A binder for this site has to cover exposed leucine and phenylalanine side chains while accommodating the charged residues scattered around them. The target is a bacterial protein containing a type IV Mrr restriction endonuclease domain, and the binder is a helical miniprotein of 74 residues.

The target sequence is: MLEDPVEQLAEWKRELEGAWRAIPKPFRNDHSVRRTLQCHLFARICSAEVRVVADYLPPRVQDRAVDLIVVREDLEIAWAICFDTLVALAAVKSLGSFAARNKVIFTTGMIEKKVQESRFFLNAEIQHVHLRPFDHFA

The starting design is: GLSPEMRFYVGMAEYILEHADEVPDGMRLFLRELLEDIRKNINNPEELAVLQGYLREAVRKIVAWLREQREANQ

Here is the predicted structure of the unmutated complex.
């Protein structure tokens, strides 16, 4: 993993967009895309130095697990990661409920205006990266 | 029940949803989700305390945004 969180997010954005393009078109739906990206990133991050945990339900959170956490050997959480169509209250609450060095929501919504409107309630501790796998042509 | 502060922000949120047509759908959806979570957790003081923080911030941000939009339209 890269030391700079900004560079790390840029690398993951590129890789996740590629993974999305690789999903056969008849099987792309909101649910399958988000779950495939979660699995892709899980496999991408796994190494001897870190453990990746899927679907981590923080203490006191009842309904929205964090899709991935990246845990160092000293049990510090280096990354907490959610995949959502839009920036959602449930993800913001779940990510906000515990300490992690870096927190990110990747959004997959196809309607750009709705994705941008959903950022209104994002707090400063959570980074937002919108995935645009098909947006390289105007 | 709801604290006096919580009742105030719930009332403000309901007023915004009923009367502020210029608030975009994404912001309205978030506010509706907050109100629904509060209703579901009416007997859970610990969760209500968390939701009060989110509701207060959401209402304050929307009111500020509305003031900016209305001034820009003048």
């Amino acid at each position: 993993m890269l030391e700079d969180p900004v560079e790390q997010l840029a690398e993951w954005k590129r890789e996740l967009e590629g993974a999305w393009r690789a999903i056969p078109k008849p099987f792309r739906n909101d649910h399958s895309v988000r779950r495939t990206l979660q699995c892709h990133l899980f496999a991408r991050i796994c190494s001897a130095e870190v453990r990746v945990v899927a679907d981590y339900l923080p203490p006191r959170v009842q309904d929205r697990a964090v899709d991935l956490i990246v845990v160092r050997e000293d049990l510090e959480i280096a990354w907490a990661i959610c995949f959502d169509t839009l920036v959602a209250l449930a993800a913001v609450k779940s990510l906000g409920s515990f300490a992690a060095r870096n927190k990110v929501i990747f959004t997959t919504g196809m309607i750009e205006k709705k994705v941008q409107e959903s950022r209104f309630f994002l707090n400063a501790e959570i980074q937002h990266v919108h995935l645009r796998p098909f947006d390289h042509f105007a | 029940g709801l604290s006096p502060e919580m009742r105030f922000y719930v009332g403000m949120a309901e007023y915004i949803l009923e009367h502020a047509d210029e608030v975009p759908d994404g912001m309205r959806l978030f506010l509706r989700e907050l109100l629904e979570d509060i209703r579901k957790n009416i007997n859970n003081p610990e969760e209500l305390a968390v939701l009060q923080g989110y509701l207060r911030e959401a209402v304050r941000k929307i009111v500020a945004w509305l003031r900016e939009q209305r001034e820009a339209n003048q």

Every complex described here is a prediction, and each effect on binding is estimated from the modelled interface, with nothing measured.

The starting binder approaches with its second and third helices. Its F30 and L34 meet target L89, while its M27, F30, A58, K61, I62 and W65 gather around target F120 and F121. The backbone of binder G26 hydrogen-bonds to target E117, and salt bridges join binder E46 to target R60, and binder D37 and E47 to target K93.

Trial 1 combines D25S in the binder's second helix with K61E in its third, and the predicted effect is strongly negative. Beforehand, D25 only grazes target E117, while K61 lies against target F120. The variant cannot be placed reliably on the target, so there are no new contacts to read. Losing lysine's long chain beside the aromatic ring is a plausible cause, but this trial cannot separate the two mutations.

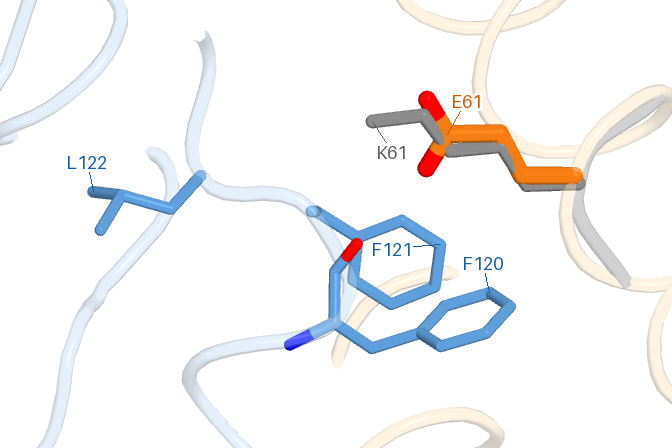
K61E near target F120, F121 and L122, with the variant overlaid on the earlier pose; the old side chain is gray, the new one orange and target residues blue. Here and below, any dashes link polar atoms that lie close in one sampled model; some don't hold up in repeat predictions, and the text doesn't count them.

Trial 2 makes F30Y and D37E, both in the second helix. The predicted effect is positive, and both are carried forward. The tyrosine keeps the phenylalanine's contacts with target L89 and F121 and adds A88. Position 37 gives up its salt bridge to target K93 and rests against L89, despite coming near the like charge of target D63. Elsewhere, binder D25 gains a backbone hydrogen bond to target E117, and binder E33 now touches target L89 and hydrogen-bonds to its backbone. The whole helix may be better seated, though neither mutation can be credited alone.

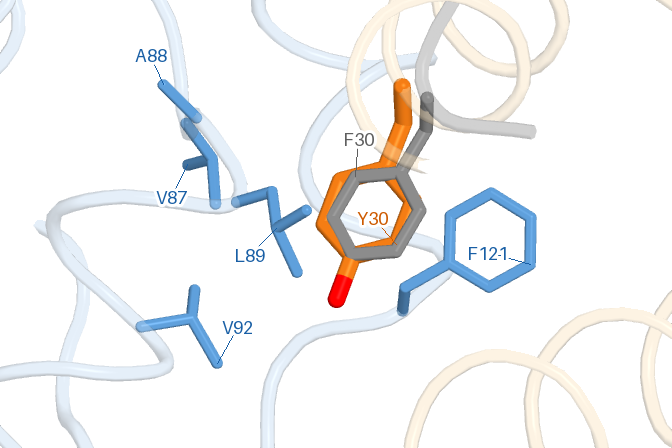
F30Y with target V87, A88, L89, V92 and F121.

In trial 3, L51M in the third helix has a negative predicted effect, so leucine stays. Both side chains lie against target K93, and the contacts do not explain the difference. Possibly the more flexible methionine fills this space less well.

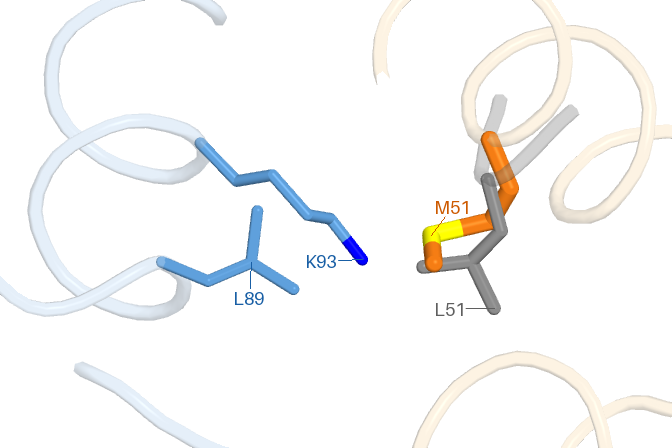
L51M beside target L89 and K93.

Trial 4 puts E33P into the second helix, with a large negative predicted effect. In the best design so far, the glutamate touches target L89 and hydrogen-bonds to the backbone of L89 and A90. With proline, no dependable complex emerges. Proline cannot make those side-chain bonds and lacks the amide hydrogen that a helix uses, so it may damage both the contact and the helix presenting it.

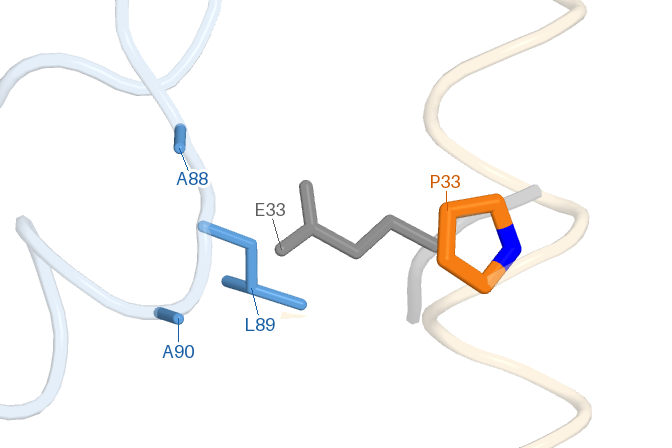
E33P next to target A88, L89 and A90.

Trial 5 pairs Y30Q with A58M, and the predicted effect is again strongly negative. Binder Y30 had covered target A88, L89 and F121, with A58 meeting F121 from the third helix; the variant's position is uncertain. Removing an aromatic ring from this hydrophobic patch could be responsible, as could crowding it with a methionine, or both.

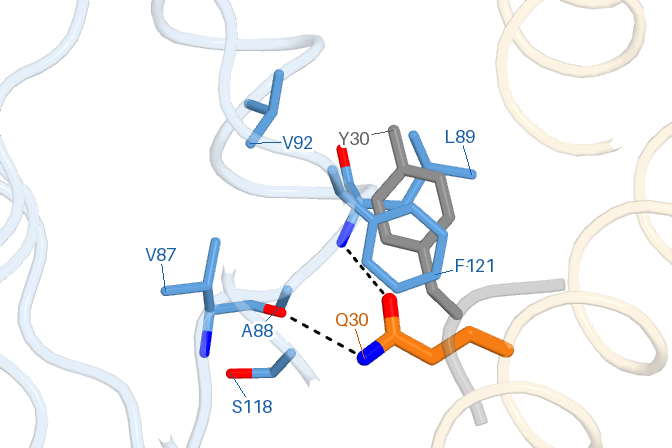
Y30Q among target V87, A88, L89, V92, S118 and F121.

Trial 6 is I62L, in the third helix. Its predicted effect is strongly positive, and it joins the best design so far. Old and new residues both contact target F121, so no new partner accounts for the gain. Leucine has the same size as isoleucine but branches farther from the backbone and is more comfortable in a helix, which may let it sit better against the ring.

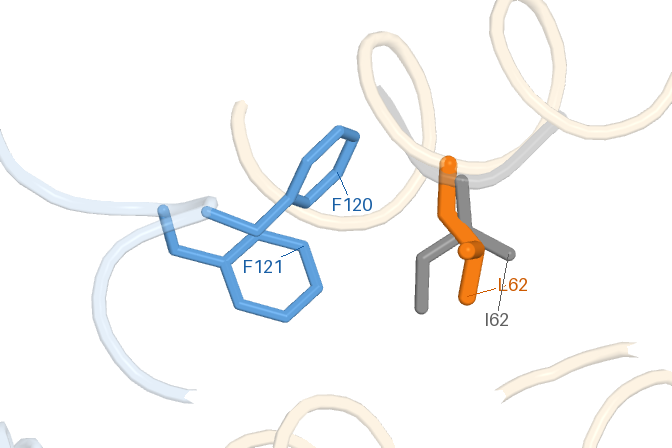
I62L beside target F120 and F121.

Trial 7 makes P24G in the loop before the second helix, for a positive predicted effect, and the glycine is kept. The proline had rested against target E117, which glycine hardly reaches, but binder L62 now contacts target F120 as well as F121. A reasonable inference is that a freer loop lets the helices settle around the aromatic pair, and that this outweighs the local contact given up.

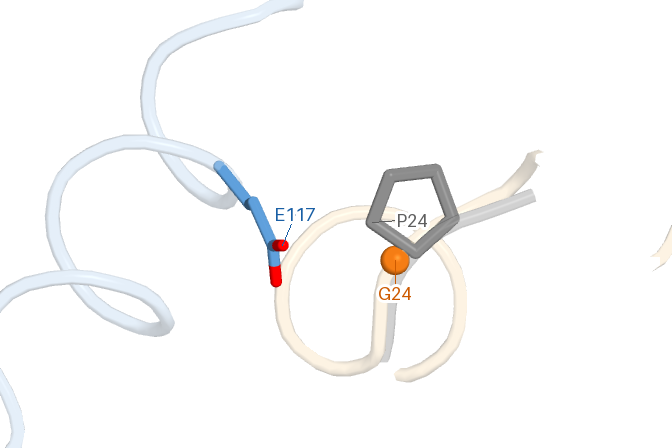
P24G near target E117.

With L62A in trial 8, the predicted effect is large and negative. The leucine spans target F120 and F121, and cutting it back to a methyl group leaves no trustworthy placement for the binder. Taken with I62L, this suggests that position 62 needs both hydrophobic bulk and a particular shape.

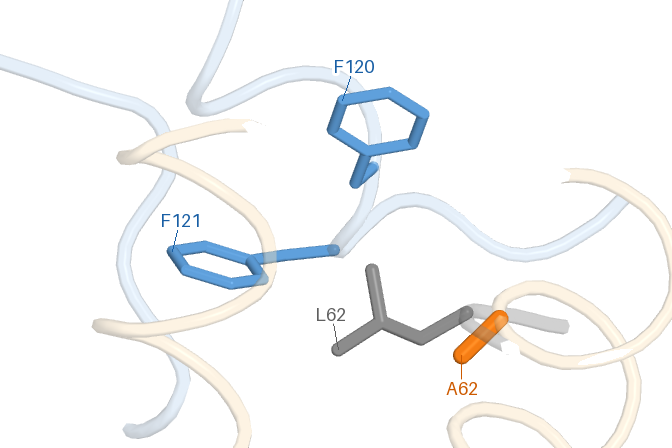
L62A with target F120 and F121.

Trial 9 introduces G26H near the start of the second helix, and the predicted effect is strongly negative. The glycine's backbone hydrogen bond to target E117 disappears, while the histidine touches target L86 and S118 and bonds to the backbone of V87. Along the helix, binder D25 loses its own backbone bond to E117, and binder E33 and E37 come away from target L89. The bulky ring probably makes its new contacts by pushing the helix out of place.

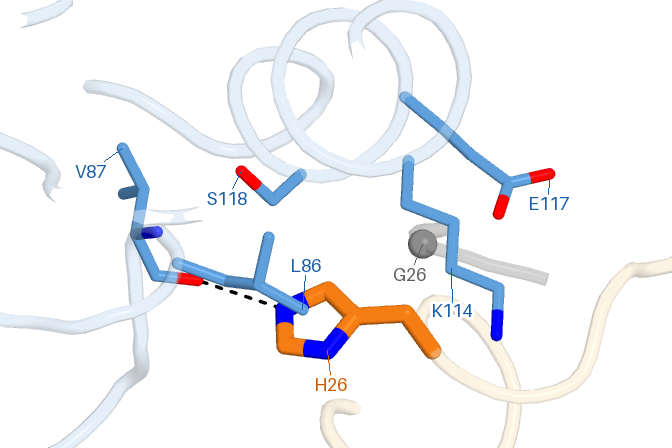
G26H among target L86, V87, K114, E117 and S118.

Trial 10, W65F in the third helix, is neutral in its predicted effect, and tryptophan is retained. Either ring lies against target F120, so the smaller aromatic seems sufficient. Binder K61 loses the hydrogen bond that it makes to the backbone of target F120 in the best design so far, at no evident cost.

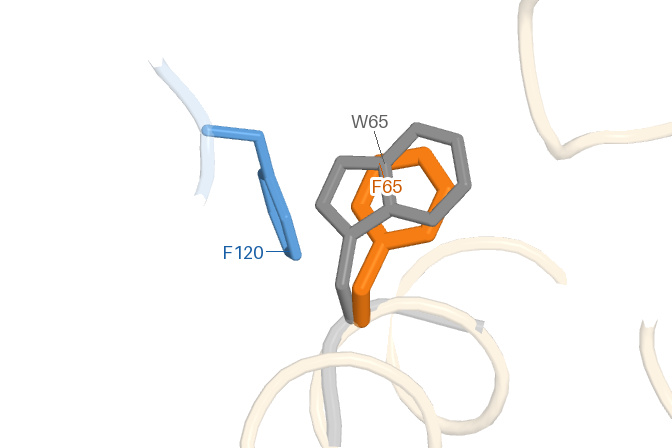
W65F beside target F120.

Trial 11 lengthens a binder side chain with D25E. The prediction is essentially unchanged, and aspartate stays. Both acids contact target K114 and keep the backbone hydrogen bond to target E117. A bond made through the main chain need not depend on an extra methylene, which may explain the tolerance.

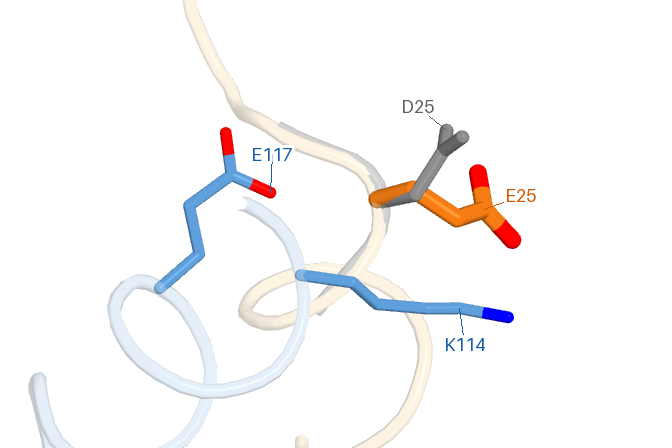
D25E with target K114 and E117.

For L29I in trial 12, the predicted effect is also neutral, and the mutation is not kept. This second-helix leucine only brushes target L86 and K114, whereas isoleucine makes fuller contact with both. Closer contact at this spot does not by itself appear to improve the design.

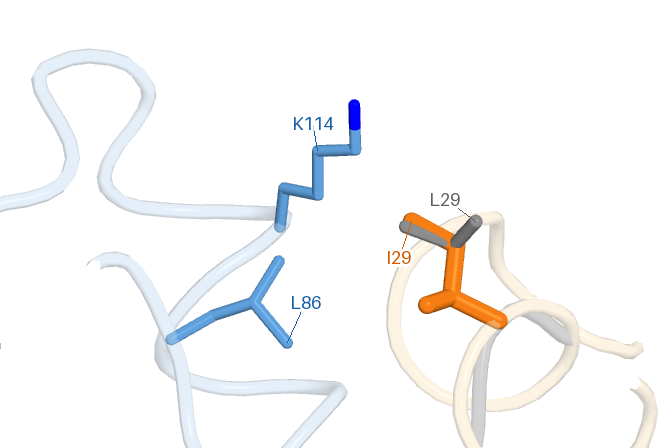
L29I near target L86 and K114.

Trial 13 makes K61M, which has a strongly negative predicted effect. The lysine lies along target F120 and hydrogen-bonds to its backbone; the methionine variant finds no convincing position on the target. Methionine offers a similar nonpolar reach without the amino group, so the charged end seems to matter, consistent with trial 1. The hydrogen bond is unlikely to be the whole explanation, since W65F loses it without penalty.

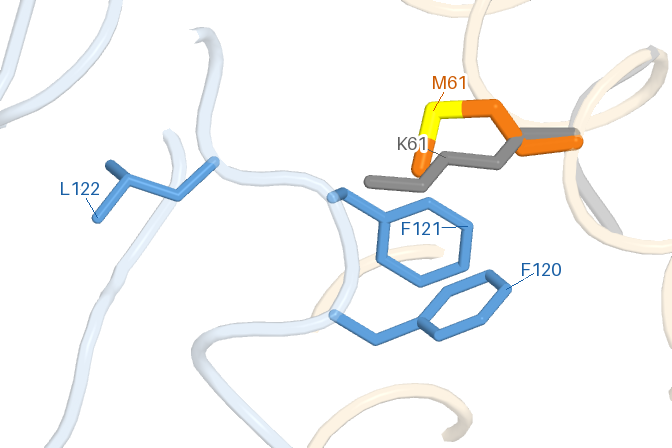
K61M near target F120, F121 and L122, with the variant superposed on the earlier pose.

Trial 14 restores the starting residue with Y30F. The predicted effect is neutral, so tyrosine remains. Phenylalanine keeps the contacts with target A88, L89 and F121 and adds V87 and V92, and binder Y54 also reaches target V92. The hydroxyl therefore looks dispensable. That points toward D37E as the useful half of trial 2, although the design has changed elsewhere since then.

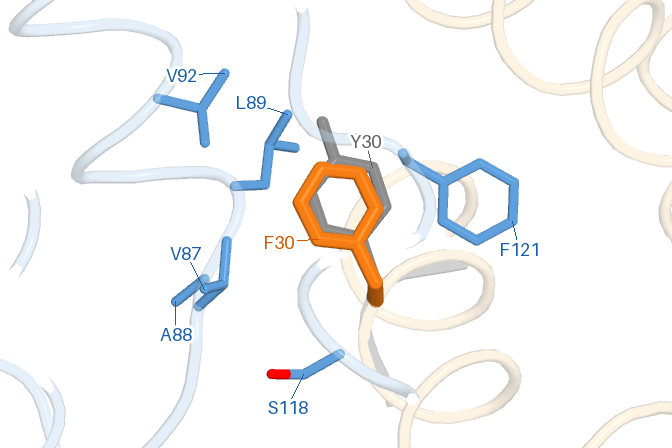
Y30F among target V87, A88, L89, V92, S118 and F121.

In trial 15, L34I in the second helix has no appreciable predicted effect and is set aside. Both isomers contact target L89, and binder V50 picks up a contact with target K93. Branching, which matters so much at position 62, seems to matter little here.

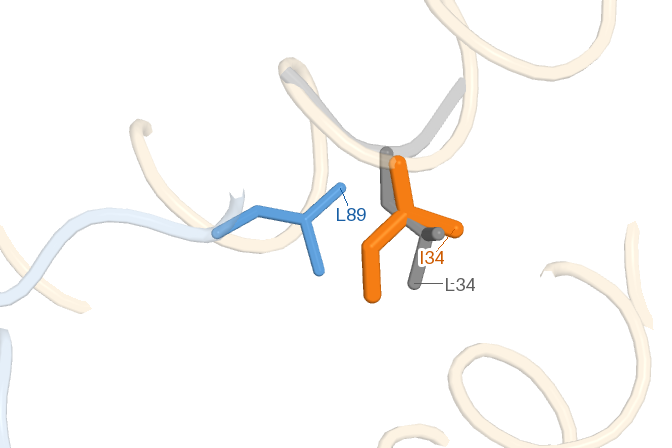
L34I beside target L89.

Trial 16 brings in A58K, and the predicted effect is sharply negative. The alanine's methyl group sits directly against target F121, and with lysine the complex can no longer be modelled with confidence. There is probably too little room for a long side chain, and a charge would be poorly solvated in such a spot.

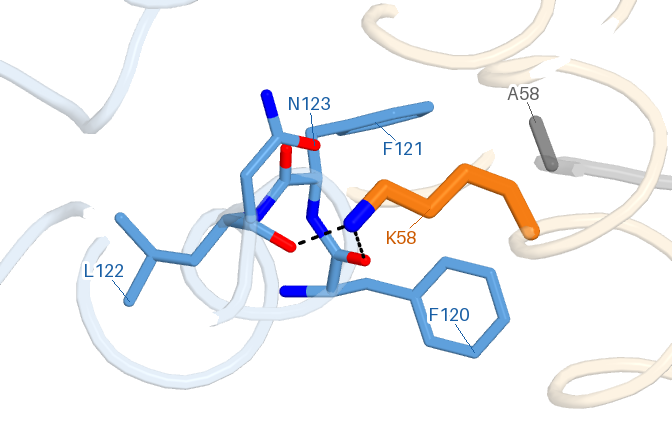
A58K with target F120, F121, L122 and N123.

Trial 17 combines G24K with A58E, giving a large negative predicted effect. Binder G24 had only skimmed target E117, and A58 had met target F121; the variant has no reliable arrangement to compare. Either mutation could be responsible. Still, every variant with a larger residue at 58 fares badly, whether that residue is neutral, basic or acidic, which suggests a size limit, although only A58K tests the position alone.

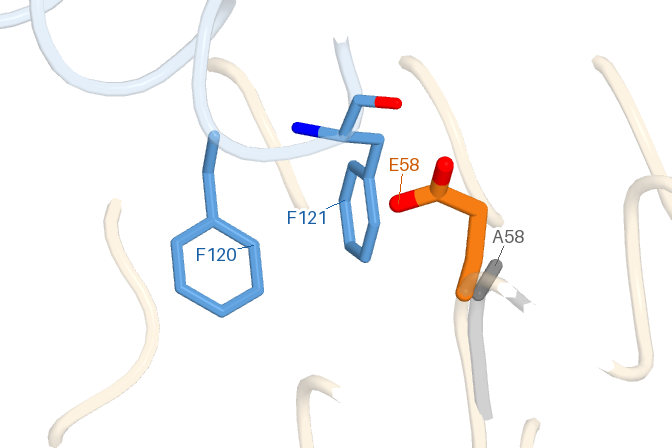
A58E near target F120 and F121, with the variant overlaid on the earlier pose.

The best design overall comes from trial 7 and carries P24G, F30Y, D37E and I62L. Their combined predicted effect relative to the start is strongly positive, and the interface is modelled with confidence.

Its sequence is: GLSPEMRFYVGMAEYILEHADEVGDGMRLYLRELLEEIRKNINNPEELAVLQGYLREAVRKLVAWLREQREANQ

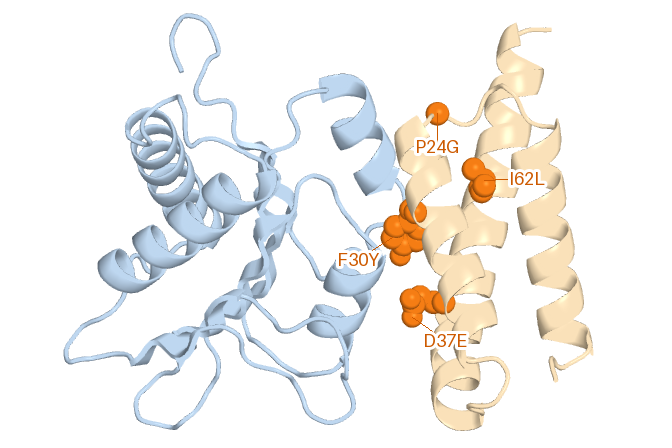
The whole final complex, with the target pale blue, the binder pale orange and the side chains that differ from the start as orange spheres.

The predictions favor a binder that fits closely around target F120 and F121. On the binder's third helix, that means a small alanine at 58, lysine at 61, leucine at 62 and an aromatic ring at 65. On the second helix, they favor tyrosine or phenylalanine at 30 to bridge target L89 and F121, with glutamates at 33 and 37 and leucine or isoleucine at 34 around L89. Glycine suits the binder's loop at 24 and also position 26, where the backbone, along with that of residue 25, bonds to target E117. Salt bridges from binder E46 and E47 to target R60 and K93 are present at both start and finish, though no trial tests them.

The changes to avoid in the binder are added bulk at 26 or 58, proline at 33, methionine at 51, loss of the lysine at 61 and truncation at 62. In these models, extra contacts alone are a poor guide, and what the target seems to reward is side chains shaped to let both helices lie close against its hydrophobic surface.